A minibinder against a Schistosoma fibronectin type-III domain

A leucine in a surface loop was the most distinctive residue of this site, with side chains from the binder's first and fourth helices gathered around it. It belonged to a fibronectin type-III domain-containing protein from Schistosoma, of which the sequence here may be a single domain. All the structures and outcomes that follow were computed, and none was measured.

Target sequence: PGTPPQVLQAIVDSPNSVVVTWKPPVESNGRITGYKLYYTTRPEDSLNSWLIARTTQEKYQLTKLLPNATYYIKVNAFNAAGDGPVSEQLPIVVTPGGKFQQQ

Starting binder, 83 residues: GKISLEELRKKIEEFAEELAKKPGVDHRKEIEKFAKKLGLPPPEFDEFEDPYEGYEKNPNNPKVLFNYILAQLAEAYQKLLQQ

That leucine was target Leu66. Binder helix 4 ran from target Asp45 and Ser49, past Leu51, to the loop spanning Lys64 to Pro67. Helix 1 reached target Thr41, Arg42 and Leu66, while a binder loop and the start of helix 3 lay along the target strand from Leu51 to Arg54. Each mutant was made from the best design so far and compared with it.

1. P51N replaced a binder loop proline that only grazed target Tyr39, Leu51 and Ile52. The mutant came out behind in the prediction. Asn51 hydrogen-bonded to target Tyr39 and Tyr60, rested against Tyr39 and paired its backbone with that of Ile52, while binder Leu5 lost target Asn68. The proline may have held the loop in a shape worth more than the added bonds.

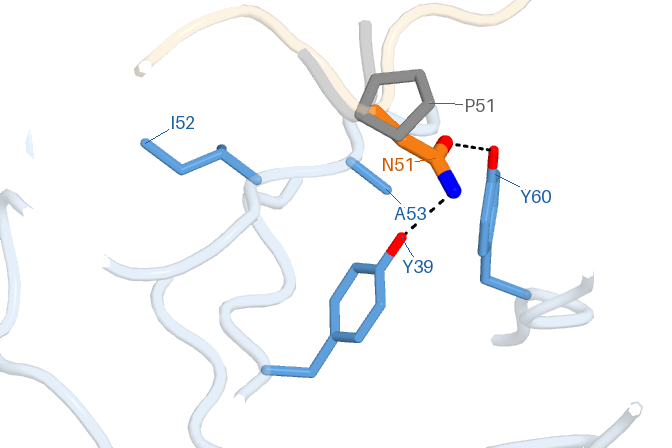
P51N is shown with target Tyr39, Ile52, Ala53 and Tyr60, the old side chain in gray, the new one in orange and the target's residues in blue. Each close-up shows one of several predicted models, with close polar atoms joined by dashes; the text follows the consensus of the predictions, so the two can differ.

2. Y52Q changed the next loop residue, a tyrosine lying against target Leu51. In the prediction it fell far behind. Gln52 found no lasting contact with the target, which suggests that the leucine needed the broad, largely nonpolar face of the ring.

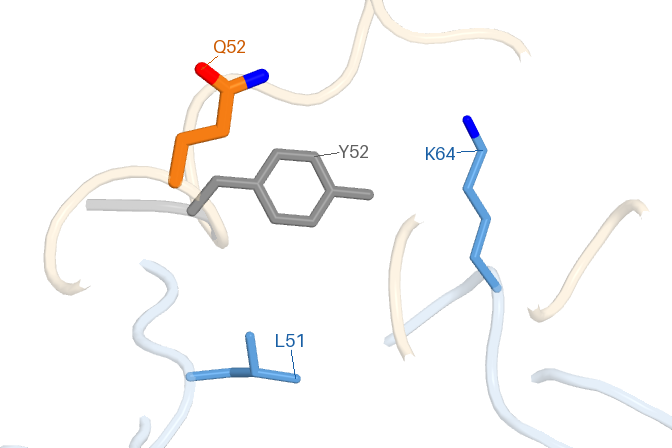
Y52Q is shown beside target Leu51 and Lys64.

3. A74P put a proline into helix 4, where the alanine sat against target Lys64 and Leu65. This mutant came out far behind, and the prediction could not place it reliably on the target. Proline lacks the amide hydrogen that a helix uses for bonding, so it probably distorted a stretch that had to fit closely.

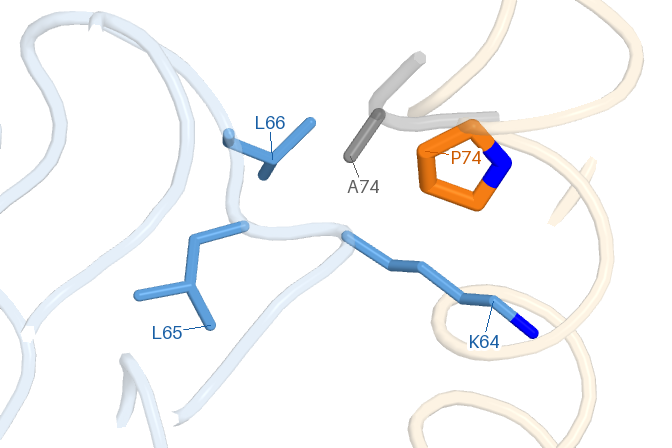
A74P is shown with target Lys64, Leu65 and Leu66.

4. A71P made the same substitution a turn earlier, at an alanine that scarcely reached target Leu51 and Lys64. It came out about level in the prediction and was not kept. Pro71 touched them just as lightly. Binder Glu75 gained target Lys64, binder Leu5 traded target Asn68 and Ala69 for Pro67, and binder Leu70 left target Leu66. This loosely engaged position apparently tolerated a compact ring.

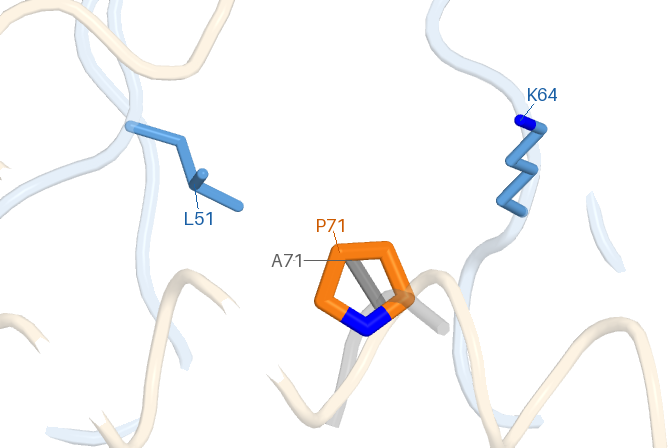
A71P is shown near target Leu51 and Lys64.

5. P51Y put an aromatic side chain in place of the loop proline that brushed target Tyr39, Leu51 and Ile52. The prediction placed it behind the starting design. Tyr51 leaned on target Ala53 instead. Both an amide and an aromatic ring had now made new contacts here without benefit, pointing to the proline's backbone constraint as its likely contribution.

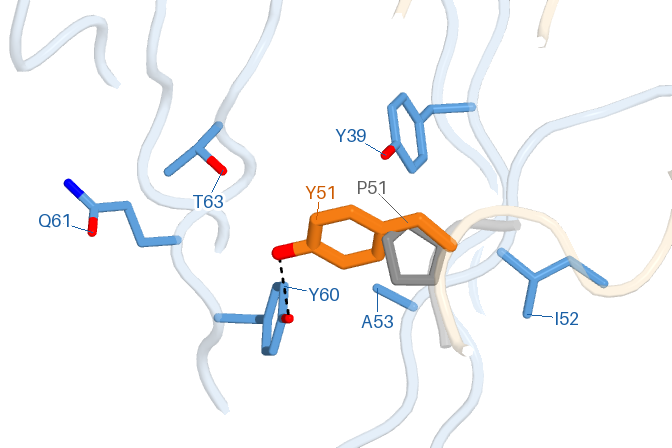
P51Y is shown among target Tyr39, Ile52, Ala53, Tyr60, Gln61 and Thr63.

6. V64I and N67R came together in helix 4. Binder Val64 had rested on target Ser49, and binder Asn67 had hydrogen-bonded to target Thr40 and the Ser49 backbone while touching Leu51. The pair came out far behind in the prediction, with no dependable bound arrangement. A long arginine would struggle to reproduce the asparagine's short-range bonds, although the effect of the isoleucine could not be separated.

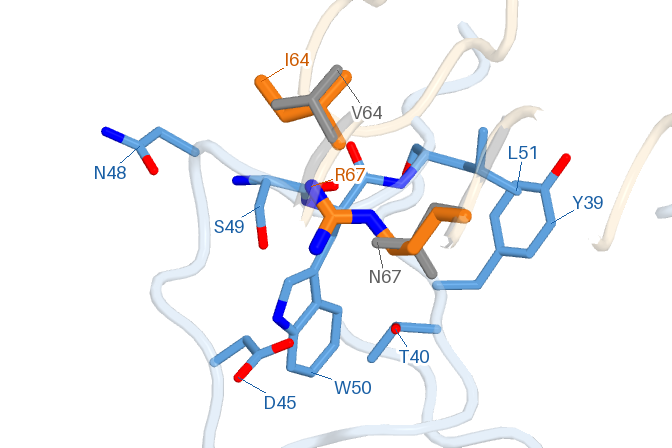
V64I and N67R are overlaid on the earlier design's pose, near target Thr40, Ser49, Trp50 and Leu51.

7. E53D shortened the helix 3 glutamate that formed a salt bridge with target Arg54. It finished far behind in the prediction. Asp53 kept the bridge, and the only contact lost was a distant one, between binder Leu81 and target Pro67. The shorter reach may have shifted the binder, but the contacts do not readily explain so large a drop.

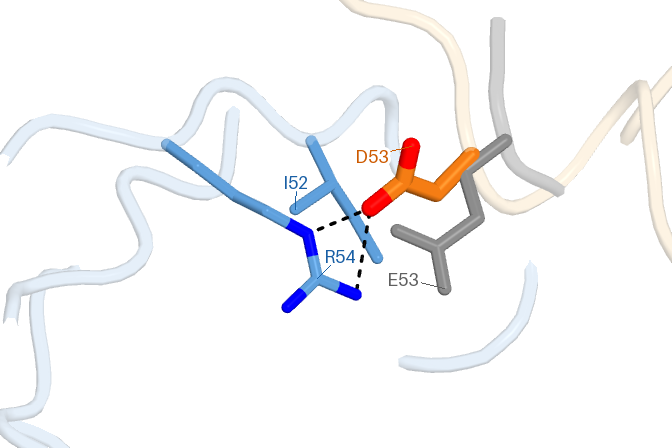
E53D is shown with target Ile52 and Arg54.

8. R9Y replaced a helix 1 arginine that hydrogen-bonded to the backbone of target Thr41 and lay against Leu66. The prediction was roughly a tie, and the arginine stayed. Tyr9 packed against both target residues, and binder Leu8 also reached Leu66, so added nonpolar contact plausibly offset the missing hydrogen bond.

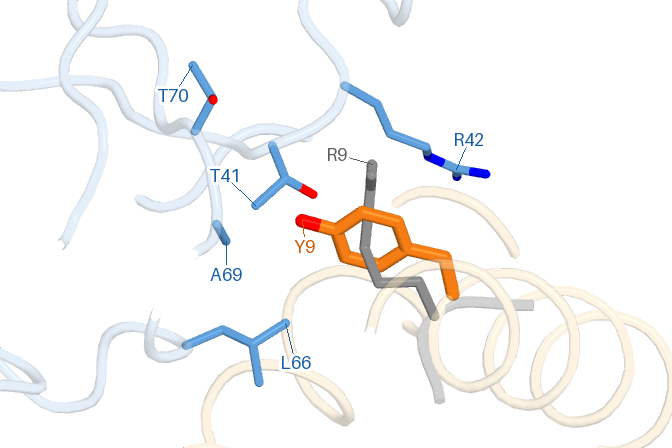
R9Y is shown with target Thr41, Arg42, Leu66, Ala69 and Thr70.

9. Y52R exchanged the tyrosine on target Leu51 for an arginine. The mutant came out behind in the prediction. Arg52 held no steady contact, although binder Glu53 gained target Ile52 and binder Leu70 gained target Thr41. As with glutamine, a flexible polar side chain seemed a poor substitute for the ring.

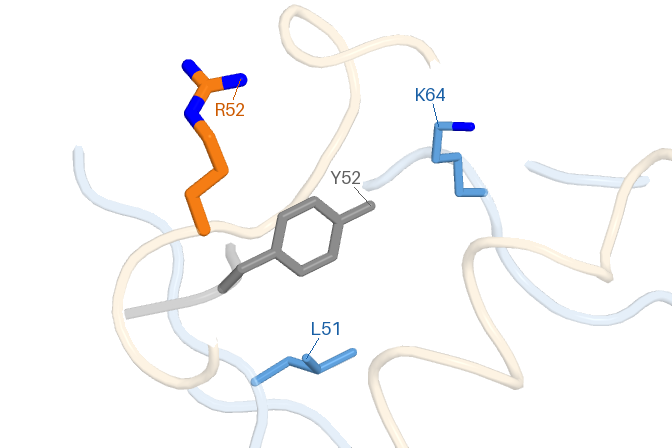
Y52R is shown beside target Leu51 and Lys64.

10. L5P changed a leucine near the start of helix 1 that touched target Leu66, Asn68 and Ala69. It came out ahead in the prediction and became the best design so far. Pro5 kept Leu66 and Asn68, while binder Arg9 and Leu70 gained packing against target Thr41, and binder Glu13 against target Arg42. Proline is well tolerated in a helix's first turn, and its smaller size may have let helix 1 settle closer.

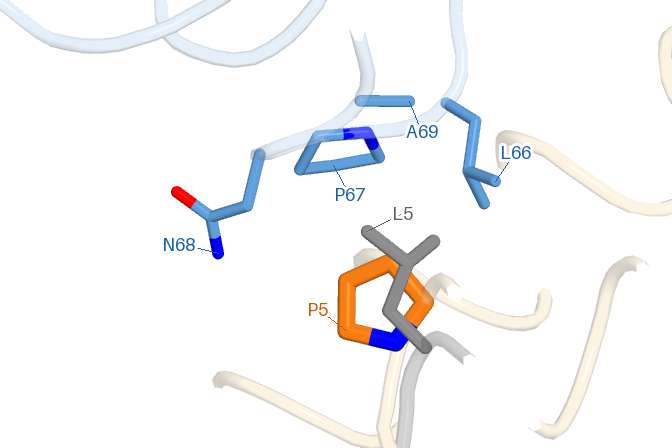
L5P is shown with target Leu66, Pro67, Asn68 and Ala69.

11. L81F, made with Pro5 in place, enlarged the helix 4 leucine that rested on target Pro67. The prediction put it behind. Phe81 had no stable partner, and binder Arg9 lost its packing against target Thr41 and Leu66. The rigid ring probably could not fit where the branched leucine had.

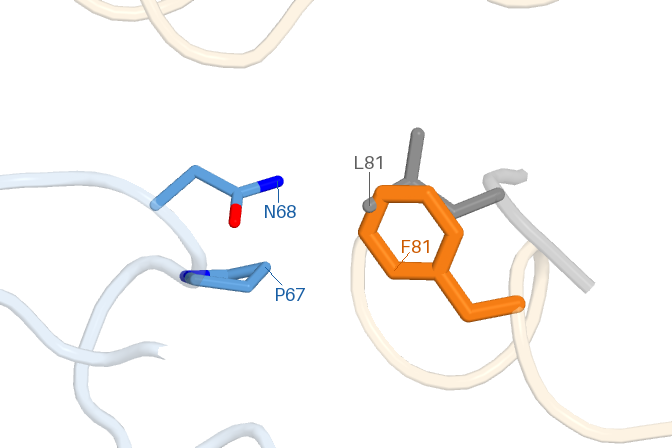
L81F is shown near target Pro67 and Asn68.

12. E13N removed the charge from a helix 1 glutamate that lay against target Arg42 and formed a salt bridge with it. This mutant moved ahead in the prediction, so Asn13 was carried forward with Pro5. The asparagine hydrogen-bonded to Arg42. Binder Lys63 no longer sat close to that arginine's like charge, and binder Gln78 lost contacts it had acquired with target Asn16. Reduced repulsion may have helped, or a neutral amide may simply have cost less to withdraw from water.

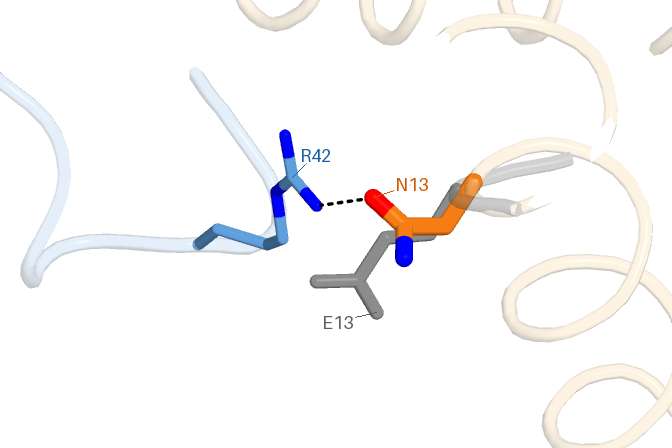
E13N is shown with target Arg42.

13. V64Q and N67D changed the valine on target Ser49 and the asparagine bonded to target Thr40 and the Ser49 backbone. Together they came out far behind in the prediction. Gln64 made no steady contact, and Asp67 kept only the packing against target Leu51. Binder Pro5 also lost target Leu66, and binder Arg9 its bonds to target Thr41. An aspartate side chain cannot donate a hydrogen bond to a backbone carbonyl, a plausible cause, though neither change was tested alone.

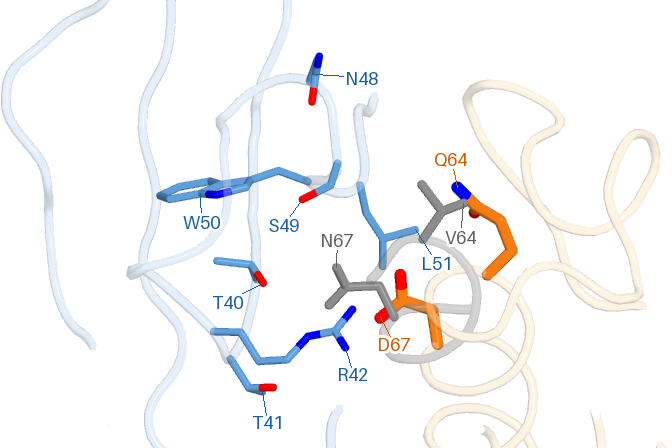
V64Q and N67D are shown with target Thr40, Thr41, Arg42 and Asn48 through Leu51.

14. D46R reversed the charge of a binder loop aspartate lying against target Lys64. In the prediction it trailed the best design so far. Arg46 still touched the lysine but brought a positive charge beside it. Binder Asp50 lost a bond to the backbone of target Arg54, and binder Pro51 came away from target Tyr39 and Leu51, as if repulsion had displaced the loop. Binder Gln78 regained target Asn16, while binder Lys63 again approached target Arg42.

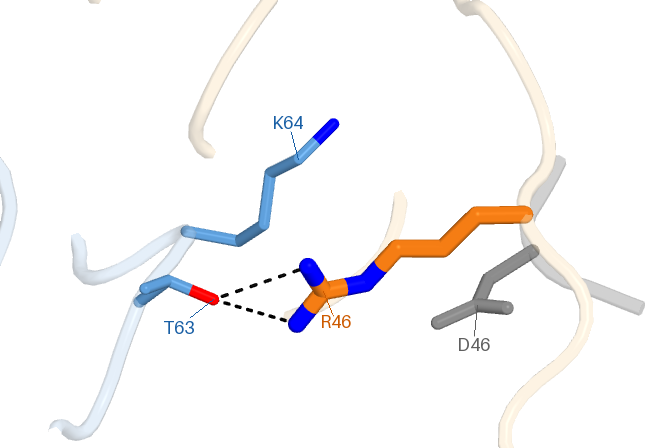
D46R is shown beside target Thr63 and Lys64.

15. A71V added bulk to the alanine that just skimmed target Leu51 and Lys64. It came out behind in the prediction. Val71 packed against both, but binder Arg9 lost its hydrogen bonds to target Thr41. Unlike the proline tried earlier, the branched valine may have acted as a wedge, making contact locally at the expense of helix 1.

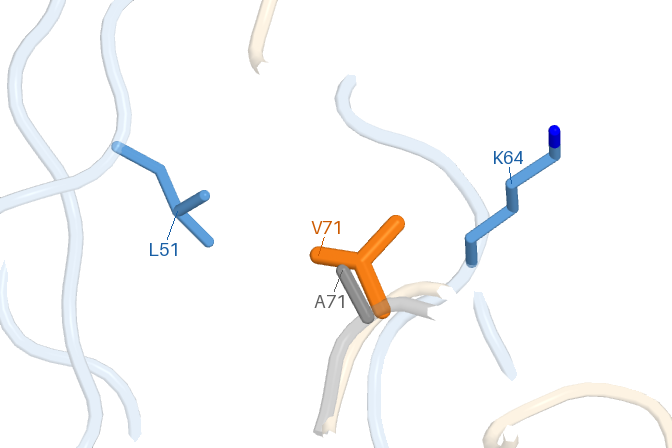
A71V is shown with target Leu51 and Lys64.

16. A74P was tried again, now alongside Pro5 and Asn13, at the alanine against target Lys64 and Leu65. Once more the mutant landed far behind, without a trustworthy predicted placement. The helix 1 changes evidently could not compensate for a proline in this part of helix 4.

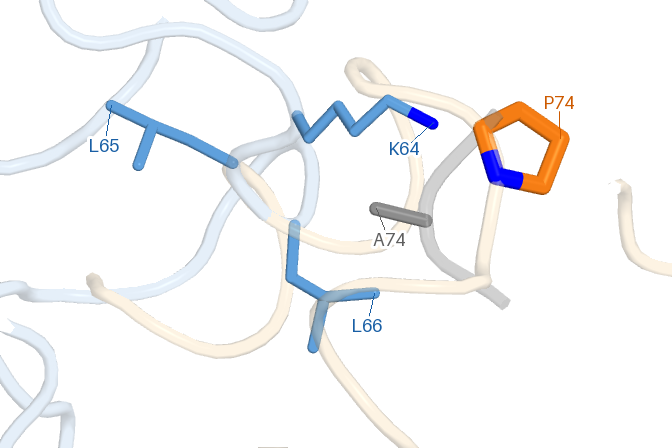
A74P is overlaid on the earlier design's pose, with target Lys64, Leu65 and Leu66.

17. P5Y put a tyrosine where the binder's proline touched target Leu66 and Asn68. The prediction left it far behind. Tyr5 reached those residues and target Ala69, as the original leucine had, but binder Arg9 lost packing and a hydrogen bond with target Thr41, and binder Asp50 lost its bond to target Arg54. Taken together, the variants suggested that bulk here held helix 1 away from Thr41.

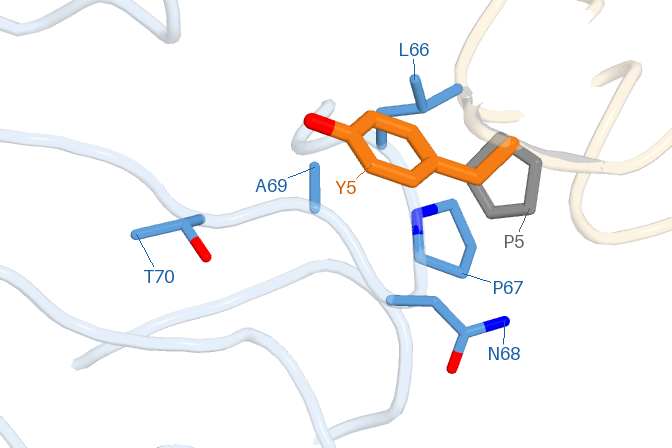
P5Y is shown with target Leu66 through Thr70.

18. G54S and E75D changed a helix 3 glycine with no regular target contact and a helix 4 glutamate that by now lay against target Lys64. The pair came out ahead in the prediction, and both were kept. Ser54 hydrogen-bonded to the backbone of target Asn48 and Trp50, while Asp75 hydrogen-bonded to target Asn16 and formed a salt bridge with Lys64. Either set of polar contacts, or both, could account for the gain.

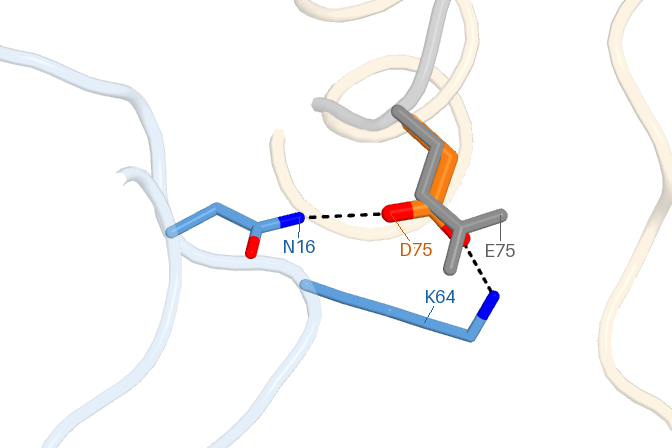
E75D is shown with target Asn16 and Lys64.

The best design overall carried L5P, E13N, G54S and E75D. It came out far ahead of the starting binder in the prediction, and its interface was modelled with confidence.

Final binder: GKISPEELRKKINEFAEELAKKPGVDHRKEIEKFAKKLGLPPPEFDEFEDPYESYEKNPNNPKVLFNYILAQLADAYQKLLQQ

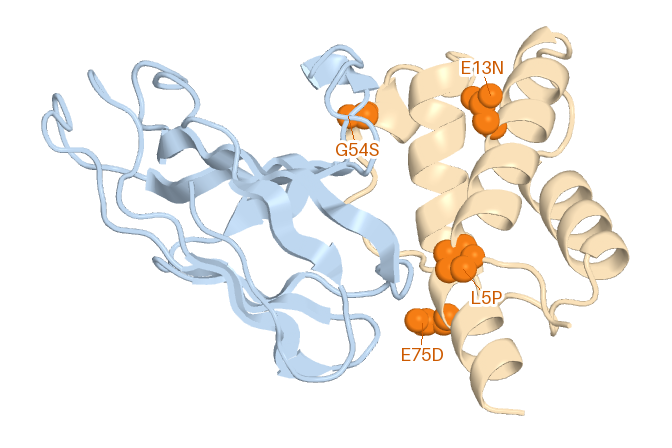
The whole final complex is shown with the target in pale blue, the binder in pale orange and the side chains that differ from the start as orange spheres.

The predictions favored a binder with helix 4 seated closely along the target. At one end, binder Asn67 offered a short amide to target Thr40 and Ser49, with binder Val64 alongside, although these were only ever changed together. Further along, binder Leu70, a small Ala74, Tyr77 and an aliphatic Leu81 covered the target loop around Leu66 and Pro67; Leu70 and Tyr77 were never varied. Helix 1 did best with a compact proline at position 5, arginine or tyrosine at 9 to span target Thr41 and Leu66, and a neutral amide at 13 facing target Arg42. Binder Lys63 was again near that arginine in the final complex, so relief of that repulsion was not essential.

Along the target strand, the predictions preferred proline at binder position 51, tyrosine at 52 over target Leu51, and the full length of glutamate at 53 for target Arg54. They also favored acidic residues at binder positions 46 and 75 around target Lys64, with Asp75 judged only in company with the hydrogen-bonding Ser54. The changes to avoid were proline at 74, a positive charge at 46, flexible polar residues at 52, and added bulk such as tyrosine at 5, valine at 71 or phenylalanine at 81. A new local contact often counted for little in the predictions when it came with losses elsewhere in the interface.